Interviewer: The target is UPF0235 protein I41_22830 from Pirellulales, a member of an uncharacterized protein family, and the binder is an antibody Fv, a VH paired with a VL. All structures and binding effects discussed here are computed predictions; none is a measurement. Residues are counted straight along each chain as shown.
Target: MTPLESHPQGAVIRVKARPGARRNALAGHHDGALRVDVTAAPEKGKANDAIIVLLAKSFGIAKSSIELISSPANPQKRFLLAGVDLAAVEKRLSELL
Starting design: VH: QVQLLESGAVLARPGTSVKISCKASGFTFTKYGIHWVKQRPGQGLEWIGGNNPVNGKIMYDPKFQGRVTITADTSTSTVFMELSSLRSEDTAVYYCARFSRVSFDYWGQGTLVTVSS VL: DIQMTQSPSSLSASVGDRVTITCKASQDISGFLSWYQQKPEKAPKSLIYYTDSLADGVPSRFSGSGSGTDYTLTISSLQPEDFATYYCLQTRTYTYTFGGGTKVEIK

Modelled complex:
Amino acid sequence: MTPLESHPQGAVIRVKARPGARRNALAGHHDGALRVDVTAAPEKGKANDAIIVLLAKSFGIAKSSIELISSPANPQKRFLLAGVDLAAVEKRLSELL
Amino acid sequence: QVQLLESGAVLARPGTSVKISCKASGFTFTKYGIHWVKQRPGQGLEWIGGNNPVNGKIMYDPKFQGRVTITADTSTSTVFMELSSLRSEDTAVYYCARFSRVSFDYWGQGTLVTVSS
Amino acid sequence: DIQMTQSPSSLSASVGDRVTITCKASQDISGFLSWYQQKPEKAPKSLIYYTDSLADGVPSRFSGSGSGTDYTLTISSLQPEDFATYYCLQTRTYTYTFGGGTKVEIK
């Protein structure tokens, strides 16, 4: 089950964060969500910002094209990657994991 | 503060055209699509279409295809909707709305278009 | 096109009541469902985006839930200012489609 899903605006990625990790890193996927380690404390705003930075780096896209579309407090996080091609992002993700 | 300011009410005859505007302020215009939504008197909401200001792509509900043209002017941060071959069922309020977070987060106040013989 | 069936079309309730409004999609919309409130002669106002995310400034008595084809807006304790018509919208795919609306009247 892929964490990626197409949308008319680009692609949406499901993310579950593990706060308090030793580094910011992609940590595979589980139950249809990308696992993401973040060093940020469990305070929600900081974790969300760290995830956006990591996703931008990982997929080689601007931070401004990444939008959190789920509630900031929701642990089941969903981000829109605006203007991307789903197949290209899927390929990139498989290369990173 | 995000604001969408629509043009004034229009009275038109059947068979003519109308062009209404939606001026955006308080946000980076090229980051968001502006879509149009129709509401006939006493009726529900109906999506017409919307633009992507980055690449100029516009999508329409097929029911309006061929009669509606959505355009944008980035220099004035304004989106336009032109509806041609007007009919009595085109009498409605037309809203512009900003597409963000896969939803419409801010709306214009609406433009009443009245089509009467 | 994805058809959105919203129910009920209208309801009457008392202040303090729990109100539930449903939208059913003709196919899976994967949570791409938002809710709007519209008062007479006013523009719609965003309440909930992406199934259950509360829009800025919306009171916590509003909540959304659902998955797949079935989605629900709940008002936990109806207030006089909640007298309005409510609409769902699917944005999973073009053509974007609204539900038919639910008029909430206060007894």
Where does the starting design sit on the target?

Designer: In the model it covers the strand and loop from Glu5 to Gln9, plus neighbouring strands carrying Glu67, Ile69 and Arg78. From VH, CDR-H3 does most of the work: Phe99 lies against His7 and Gln9, Ser100 and Arg101 hydrogen-bond to Glu67, and Val102 covers His7 and Ile69. From VL, Ser30 and Arg92 reach Glu5, Phe32 covers Glu5, His7 and Val12, Tyr94 rests on Pro8, and Tyr50 meets Ile69 and Arg78. The site therefore mixes acidic spots, greasy patches and a proline. This design is the first reference.

Interviewer: Step 1 is VH S100N + VL F32Y. What is the verdict on that pair?

Designer: Detrimental, by a wide margin, in the prediction. In the reference, VH Ser100 hydrogen-bonds to target Glu67, and VL Phe32 lies against Glu5, His7 and Val12. The variant gets no trustworthy pose, so its new contacts can't be read. Asparagine is bulkier than serine and may not fit beside Glu67, but the pair doesn't separate the two effects. The reference stays.

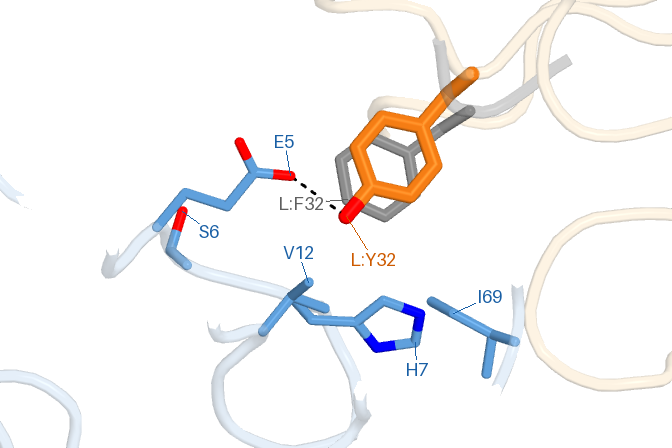
VL F32Y near target residues Glu5, His7 and Val12, with the old side chain in gray, the new one in orange and the target in blue. Each close-up shows one of several predicted models, with close polar atoms joined by dashes; the text goes by what most predictions agree on, which may be fewer bonds.

Interviewer: Step 2 is VH F99Y + VL Y49W + VL D52V. How does that variant bind compared with the reference?

Designer: It is predicted to bind far more weakly. VH Phe99 starts against His7 and Gln9, VL Tyr49 against Ile69 and Ser70, and VL Asp52 only grazes Asn74. Again the model settles on no reliable placement. Tryptophan is larger than tyrosine and could crowd the Ile69 patch, though any of the three may be at fault. The reference is unchanged.

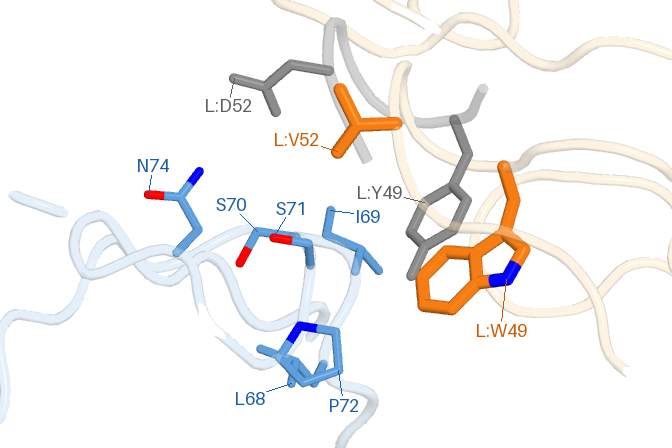
VL Y49W and D52V beside target residues Ile69, Ser70 and Asn74.

Interviewer: Suppose someone swaps in VH R101K + VL Y94F for step 3. Is that an upgrade for binding?

Designer: Yes, a predicted upgrade, and both mutations carry forward into a new reference. VH Lys101 keeps the backbone hydrogen bond to Glu67 and still lies along that residue, but gives up Ile69. VL Phe94 stays on Pro8 as the tyrosine did. Elsewhere, VL Tyr49 loses Ser70. Lysine keeps a positive charge near acidic Glu67, which may be why it is tolerated; the contacts don't explain the gain itself.

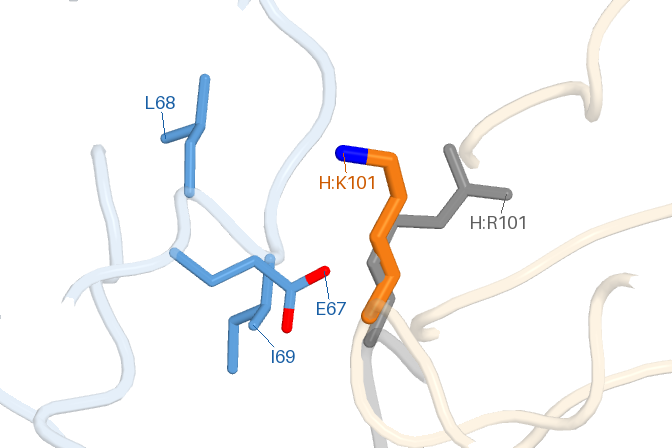
VH R101K beside target residues Glu67 and Ile69.

Interviewer: Step 4 is VH K31R + VH V54L + VL F32Y. Does the binder bind better or worse after it?

Designer: Worse, according to the prediction. Some contacts look richer: VH Arg31 adds a hydrogen bond to the backbone of Ser64, and VL Tyr32 gains one to Glu5. Against that, VH Leu54 keeps Ala82 but loses Gly83, and VL Arg92 loses its salt bridge with Glu5. The longer leucine may fit less well by the glycine, but the three changes aren't separated. The reference remains the step 3 design.

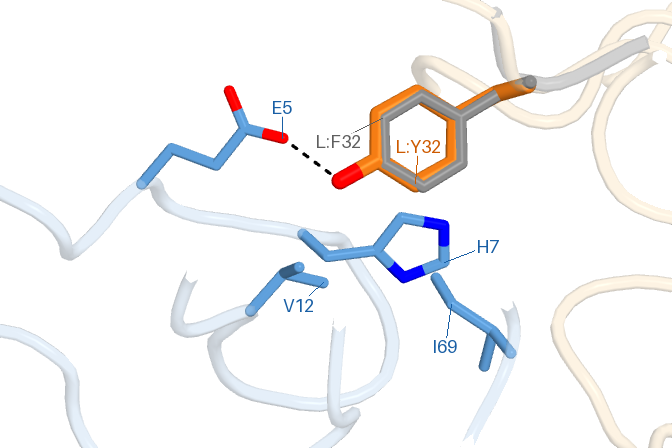
VL F32Y beside target residues Glu5, His7 and Val12.

Interviewer: Step 5 is VH Y32D + VH V54A + VH K101F + VL R92V. Is binding impaired?

Designer: Yes, severely impaired in the prediction. VH Tyr32 has no steady contact to lose, but VH Val54 touches Ala82 and Gly83, VH Lys101 holds Glu67, and VL Arg92 pairs with Glu5 and bonds to the backbone of Ser6. No dependable pose comes back for the variant. Two positive side chains facing acidic target residues disappear together, a plausible cause among four changes. The reference stands.

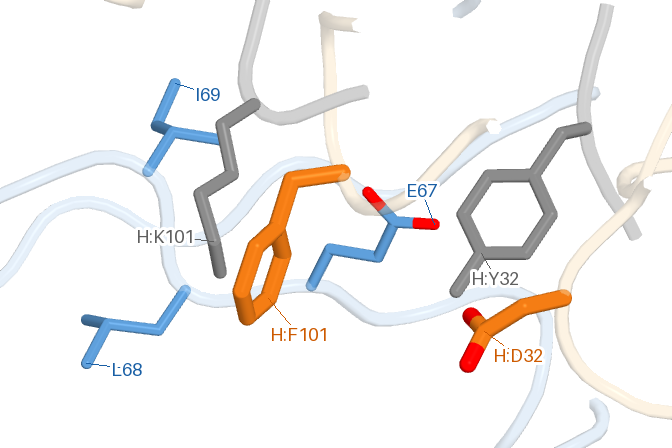
VH Y32D and K101F, with target residues Glu67 and Ile69.

Interviewer: Step 6 is VL S30N + VL F32Y + VL F94N. Tell me plainly whether it helps or harms.

Designer: It helps, the model predicts, and all three mutations enter the reference. VL Asn30 now hydrogen-bonds to Glu5, which Ser30 only grazed. VL Tyr32 adds its own bond to Glu5 and still covers His7 and Val12. VL Asn94, however, merely brushes Pro8. Elsewhere, VH Asn55 gains Gly83, VH Met59 gains Pro8 and VL Tyr49 regains Ser70, while VH Lys101 loses its packing on Glu67 and VL Arg92 its salt bridge with Glu5. Polar partners for acidic Glu5 probably contribute, though the share of each change is unknown.

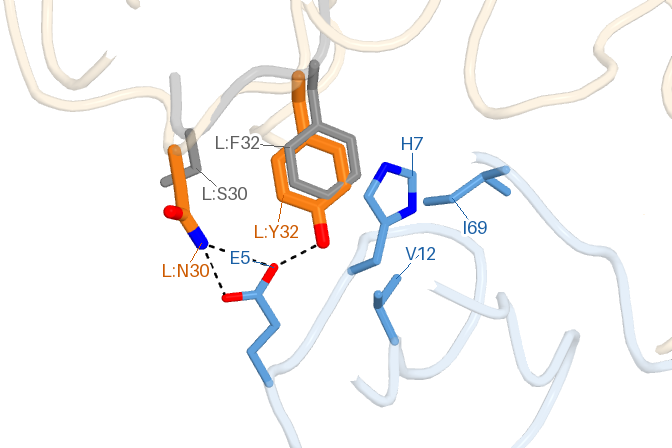
VL S30N and F32Y around target residue Glu5, with His7 and Val12 nearby.

Interviewer: Step 7 is VH K31R + VH F99L + VL N94W + VL Y96F. Verdict?

Designer: Beneficial, in the prediction, and the four changes become part of the reference. The pose shifts. VH Arg31 hydrogen-bonds to Ser64, and VH Leu99 keeps Gln9 while adding a backbone hydrogen bond to it. VL Trp94 settles on Pro8, and VL Phe96 trades a bond to Gln9 for contact with Pro8. VH Pro53 gains Gln9 and Gly83, VH Val54 swaps Ala82 for Val84, and VH Asn52 loses its bonds to Gln9. Aromatic rings generally suit proline, which may be part of the gain.

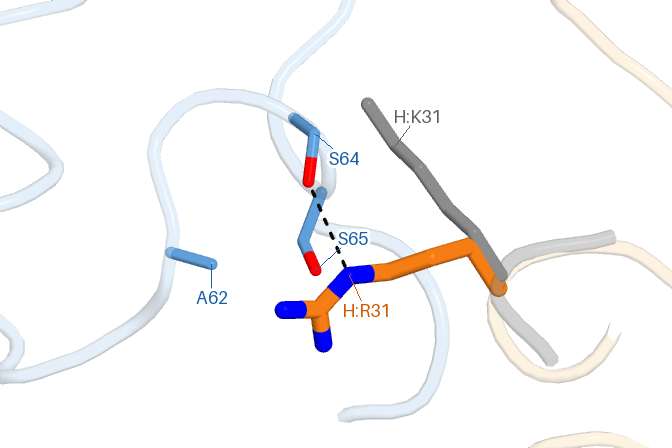
VH K31R beside target residues Ala62 and Ser64, with the old binder laid onto the new pose.

Interviewer: Step 8 is VH N52V + VH L99F + VL N30D + VL Y49K. How does it bind the target compared with the reference?

Designer: Far more weakly, as predicted. In the reference, VH Asn52 only grazes Pro8, but VH Leu99 holds Gln9, VL Asn30 bonds to Glu5 and VL Tyr49 covers Ile69. The variant has no pose worth reading. Aspartate at VL 30 would set a negative charge against Glu5, a likely problem, though not an isolated one. The step 7 design stays as the reference.

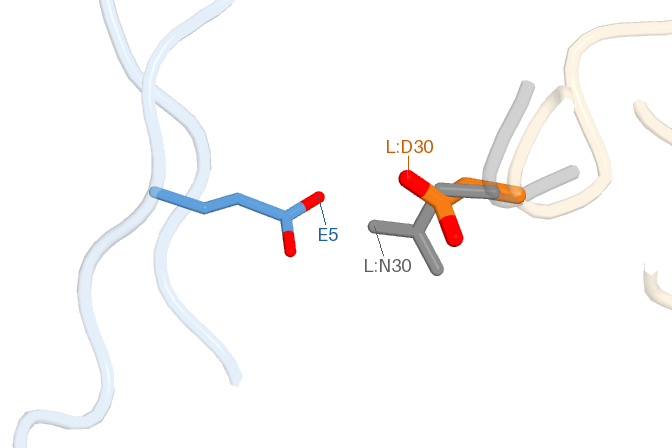
VL N30D facing target residue Glu5.

Interviewer: Suppose someone swaps in VL Y50I + VL T91Q, step 9. An upgrade?

Designer: No, a large predicted downgrade. VL Tyr50 rests on Ile69 and Arg78 and hydrogen-bonds to Arg78; Ile50 just skims both. VL Thr91 loses its backbone and side-chain bonds to His7, and Gln91 only brushes Pro8. On the VH side, Asn52 and Ser100 gain hydrogen bonds to Pro8 and Gln9, but Arg31 loses Ser64. Isoleucine has no polar group to offer Arg78, which may matter; the glutamine could be equally to blame. The reference is kept.

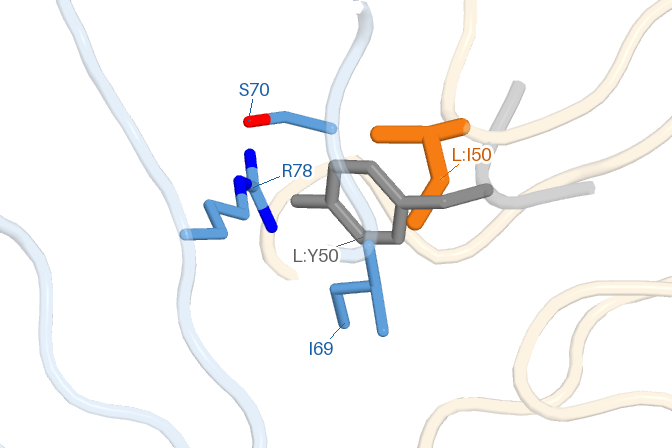
VL Y50I beside target residues Ile69 and Arg78.

Interviewer: Step 10 is VH R31V + VH L99R + VL Y32P + VL Y49A. Better or worse?

Designer: Much worse, the prediction says. The reference has VH Arg31 bonded to Ser64, VH Leu99 on Gln9, VL Tyr32 on Glu5, His7 and Val12, and VL Tyr49 on Ile69. With all four replaced, no convincing pose emerges. Two aromatic VL side chains vanish at once, which could strip away much of the packing, but the blame can't be divided. The reference holds.

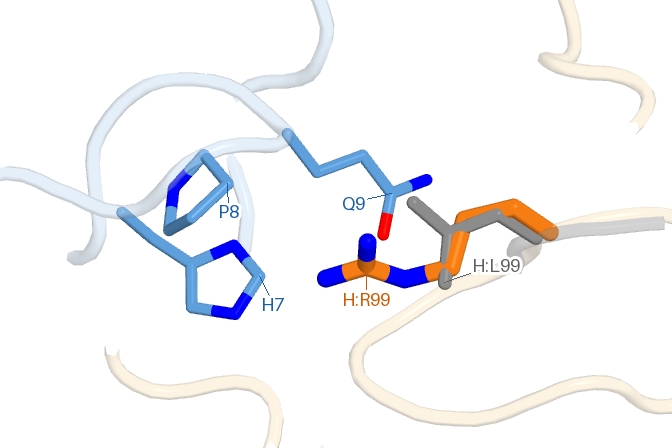
VH L99R near target residues His7, Pro8 and Gln9, with the variant laid onto the earlier design's pose.

Interviewer: Step 11 is VH V54L + VH L99K + VL Y50N + VL S53R. Is binding impaired?

Designer: Yes, heavily, by prediction. The binder lands differently on the target. VH Leu54 leaves Gly83, Val84 and Asp85 for His29, Leu93, Ser94 and Leu97, and VH Lys99 bonds to the backbone of Glu95 and Leu97 instead of holding Gln9. VL Asn50 finds no steady partner. VL Ser53 had bonded to the backbone of Ile69 and Ser71; Arg53 sits near the target's Arg23, where like charges probably repel. The reference is unchanged.

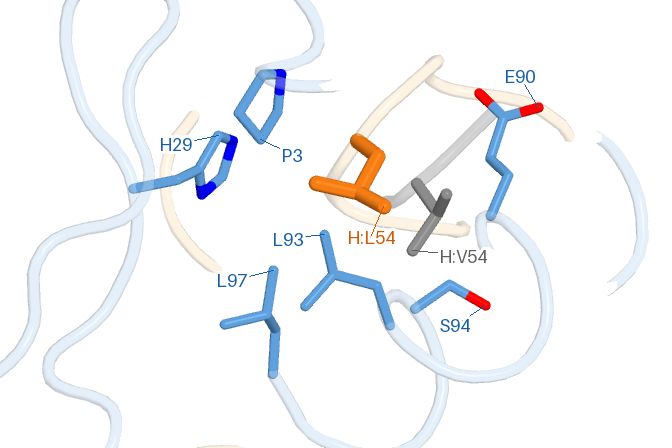
VH V54L among target residues His29, Leu93, Ser94 and Leu97, with the old binder laid onto the new pose.

Interviewer: Step 12 is VH R31Y + VH P53L. Plainly, does it help or harm?

Designer: Neither, really; predicted binding is about the same, so the reference stays. VH Tyr31 gives up the hydrogen bond to Ser64 but lies against Ala62 and Ser64. VH Leu53 loses Gln9 and only grazes Gly83, where Pro53 touched both. The tyrosine's broad ring may make up for the lost bond.

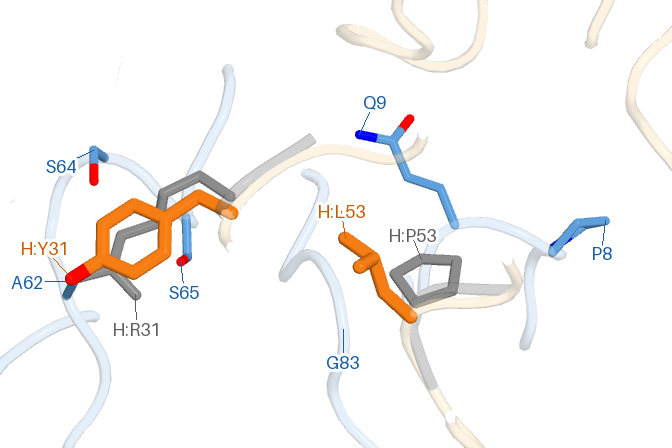
VH R31Y and P53L, with target residues Gln9, Ala62, Ser64 and Gly83.

Interviewer: Step 13 is VL Y50V + VL T91V + VL R92K. Verdict?

Designer: Detrimental, and strongly so in the prediction. VL Val50 keeps Ile69 but loses Arg78. VL Val91 retains the backbone bond to His7 without the side-chain one. VL Lys92 drops Arg92's bond to the backbone of Ser6 and merely brushes Pro8. VL Asn30 does gain a backbone bond to Arg78, while VH Val102 loses Leu80. Valine can't hydrogen-bond through its side chain, a likely cost at both 50 and 91. The reference remains.

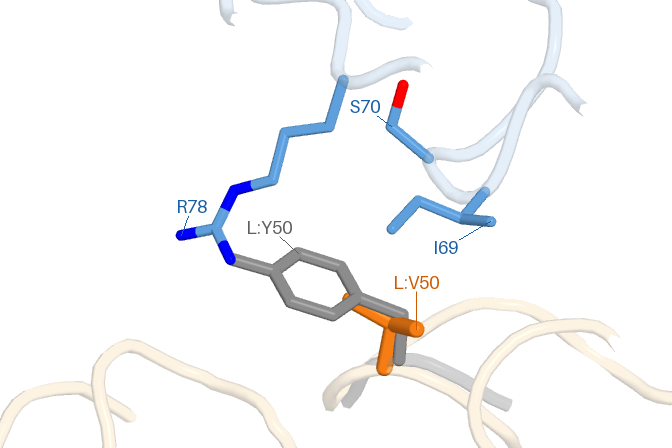
VL Y50V beside target residues Ile69 and Arg78.

Interviewer: Step 14 is VH P53T + VH K101V + VL S53W + VL T91H. How does this one bind compared with the reference?

Designer: Far more weakly, in the prediction. VH Val101 gains Ile69 and Leu80 but loses the backbone bond to Glu67. VL Trp53 spreads over Ile69, Ser70, Ser71 and Pro72, yet gives up Ser53's hydrogen bonds. VH Thr53 hardly meets Gln9, and VL His91 loses both bonds to His7. VH Arg31 also lets go of Ser64. The added greasy contact probably doesn't repay the lost polar contacts. The reference stays put.

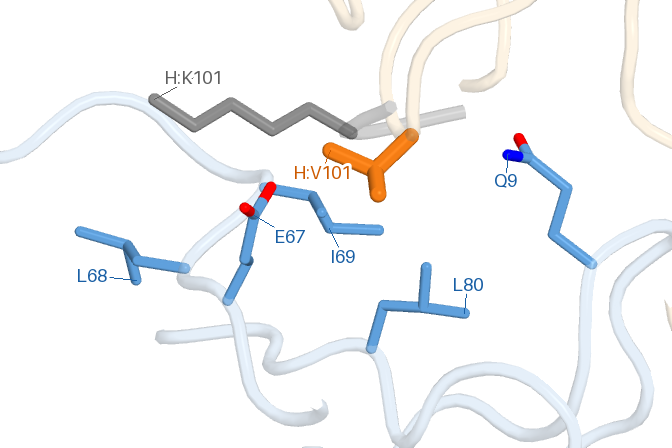
VH K101V beside target residues Glu67, Ile69 and Leu80.

Interviewer: Suppose someone swaps in VH K101R + VH V102A, step 15. An upgrade?

Designer: No, more of a wash, the model predicts, and the reference is kept. VH Arg101 holds Glu67 as lysine does and adds Ile69. VH Ala102 loses Ile69 and Leu80 but keeps His7 and its backbone bond to Gln9. VL Thr91 also loses its side-chain bond to His7. Arginine's extra reach may offset the smaller alanine.

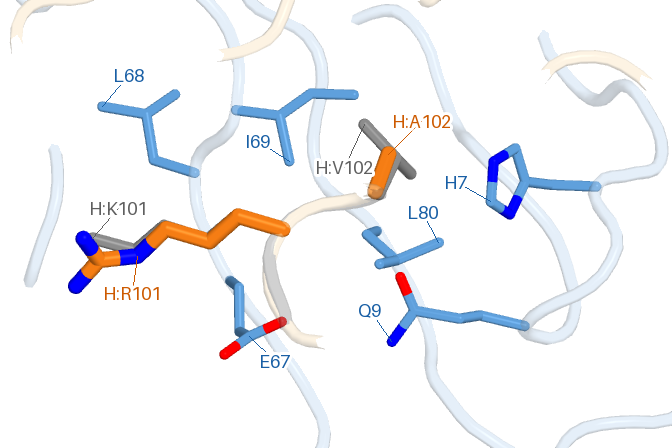
VH K101R and V102A among target residues His7, Glu67, Ile69 and Leu80.

Interviewer: Step 16 is VH L99S + VL Y32S. Does the binder bind better or worse?

Designer: Much worse, by prediction. VH Ser99 loses the backbone bond to Gln9 and barely meets that residue. VL Ser32 finds a bond to His7 but gives up the one to Glu5 and the packing on Glu5, His7 and Val12. VL Thr91 loses its side-chain bond to His7 too. Serine is probably too small to fill either place. The reference stays as it was.

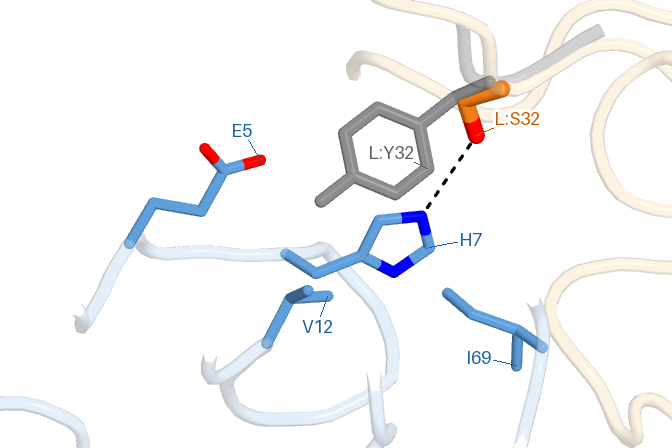
VL Y32S beside target residues Glu5, His7 and Val12.

Interviewer: Which design is the best overall?

Designer: The step 7 design, predicted to bind far more tightly than the starting one.
Best design: VH: QVQLLESGAVLARPGTSVKISCKASGFTFTRYGIHWVKQRPGQGLEWIGGNNPVNGKIMYDPKFQGRVTITADTSTSTVFMELSSLRSEDTAVYYCARLSKVSFDYWGQGTLVTVSS VL: DIQMTQSPSSLSASVGDRVTITCKASQDINGYLSWYQQKPEKAPKSLIYYTDSLADGVPSRFSGSGSGTDYTLTISSLQPEDFATYYCLQTRTWTFTFGGGTKVEIK

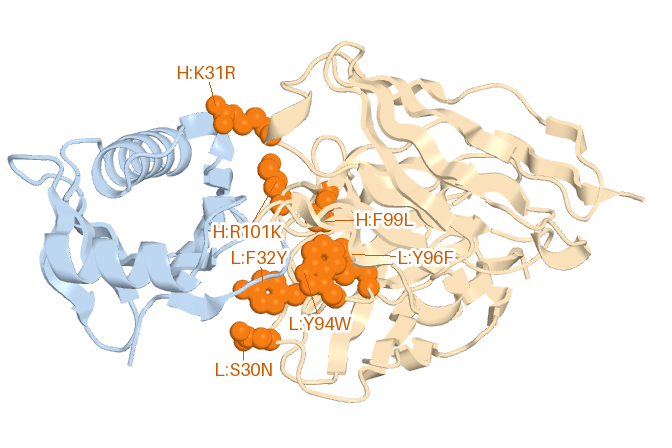
The whole complex, with the target in pale blue, the binder in pale orange and the side chains that differ from the start as orange spheres.

Interviewer: So what does this target want from a binder?

Designer: The predictions favor polar, uncharged side chains facing Glu5: asparagine at VL 30 and tyrosine at VL 32, whose ring also covers His7 and Val12. Avoid aspartate at 30, and proline or serine at 32. Beside Glu67, VH 101 favors lysine or arginine; phenylalanine and valine appear only in losing combinations.

For Pro8, an aromatic at VL 94 and 96 looks suitable, though asparagine at 94 also passed once in a winning set. Gln9 goes with leucine at VH 99, while arginine, lysine and serine there all come with large losses. Tyrosine at VL 49 and 50 serves Ile69, and at 50 also Arg78; every replacement tried at either falls in a losing set. The same holds for VL Thr91 and Arg92, which bond to His7 and Ser6, for VL Ser53, and for VH Val54, where both leucine and alanine fail.

Some places are forgiving: VH 31 accepts arginine or tyrosine near Ser64, and VH 102 accepts alanine alongside arginine at 101. Nearly all these mutations were tried in groups, so each single-position lesson is a lead to test, not a settled rule.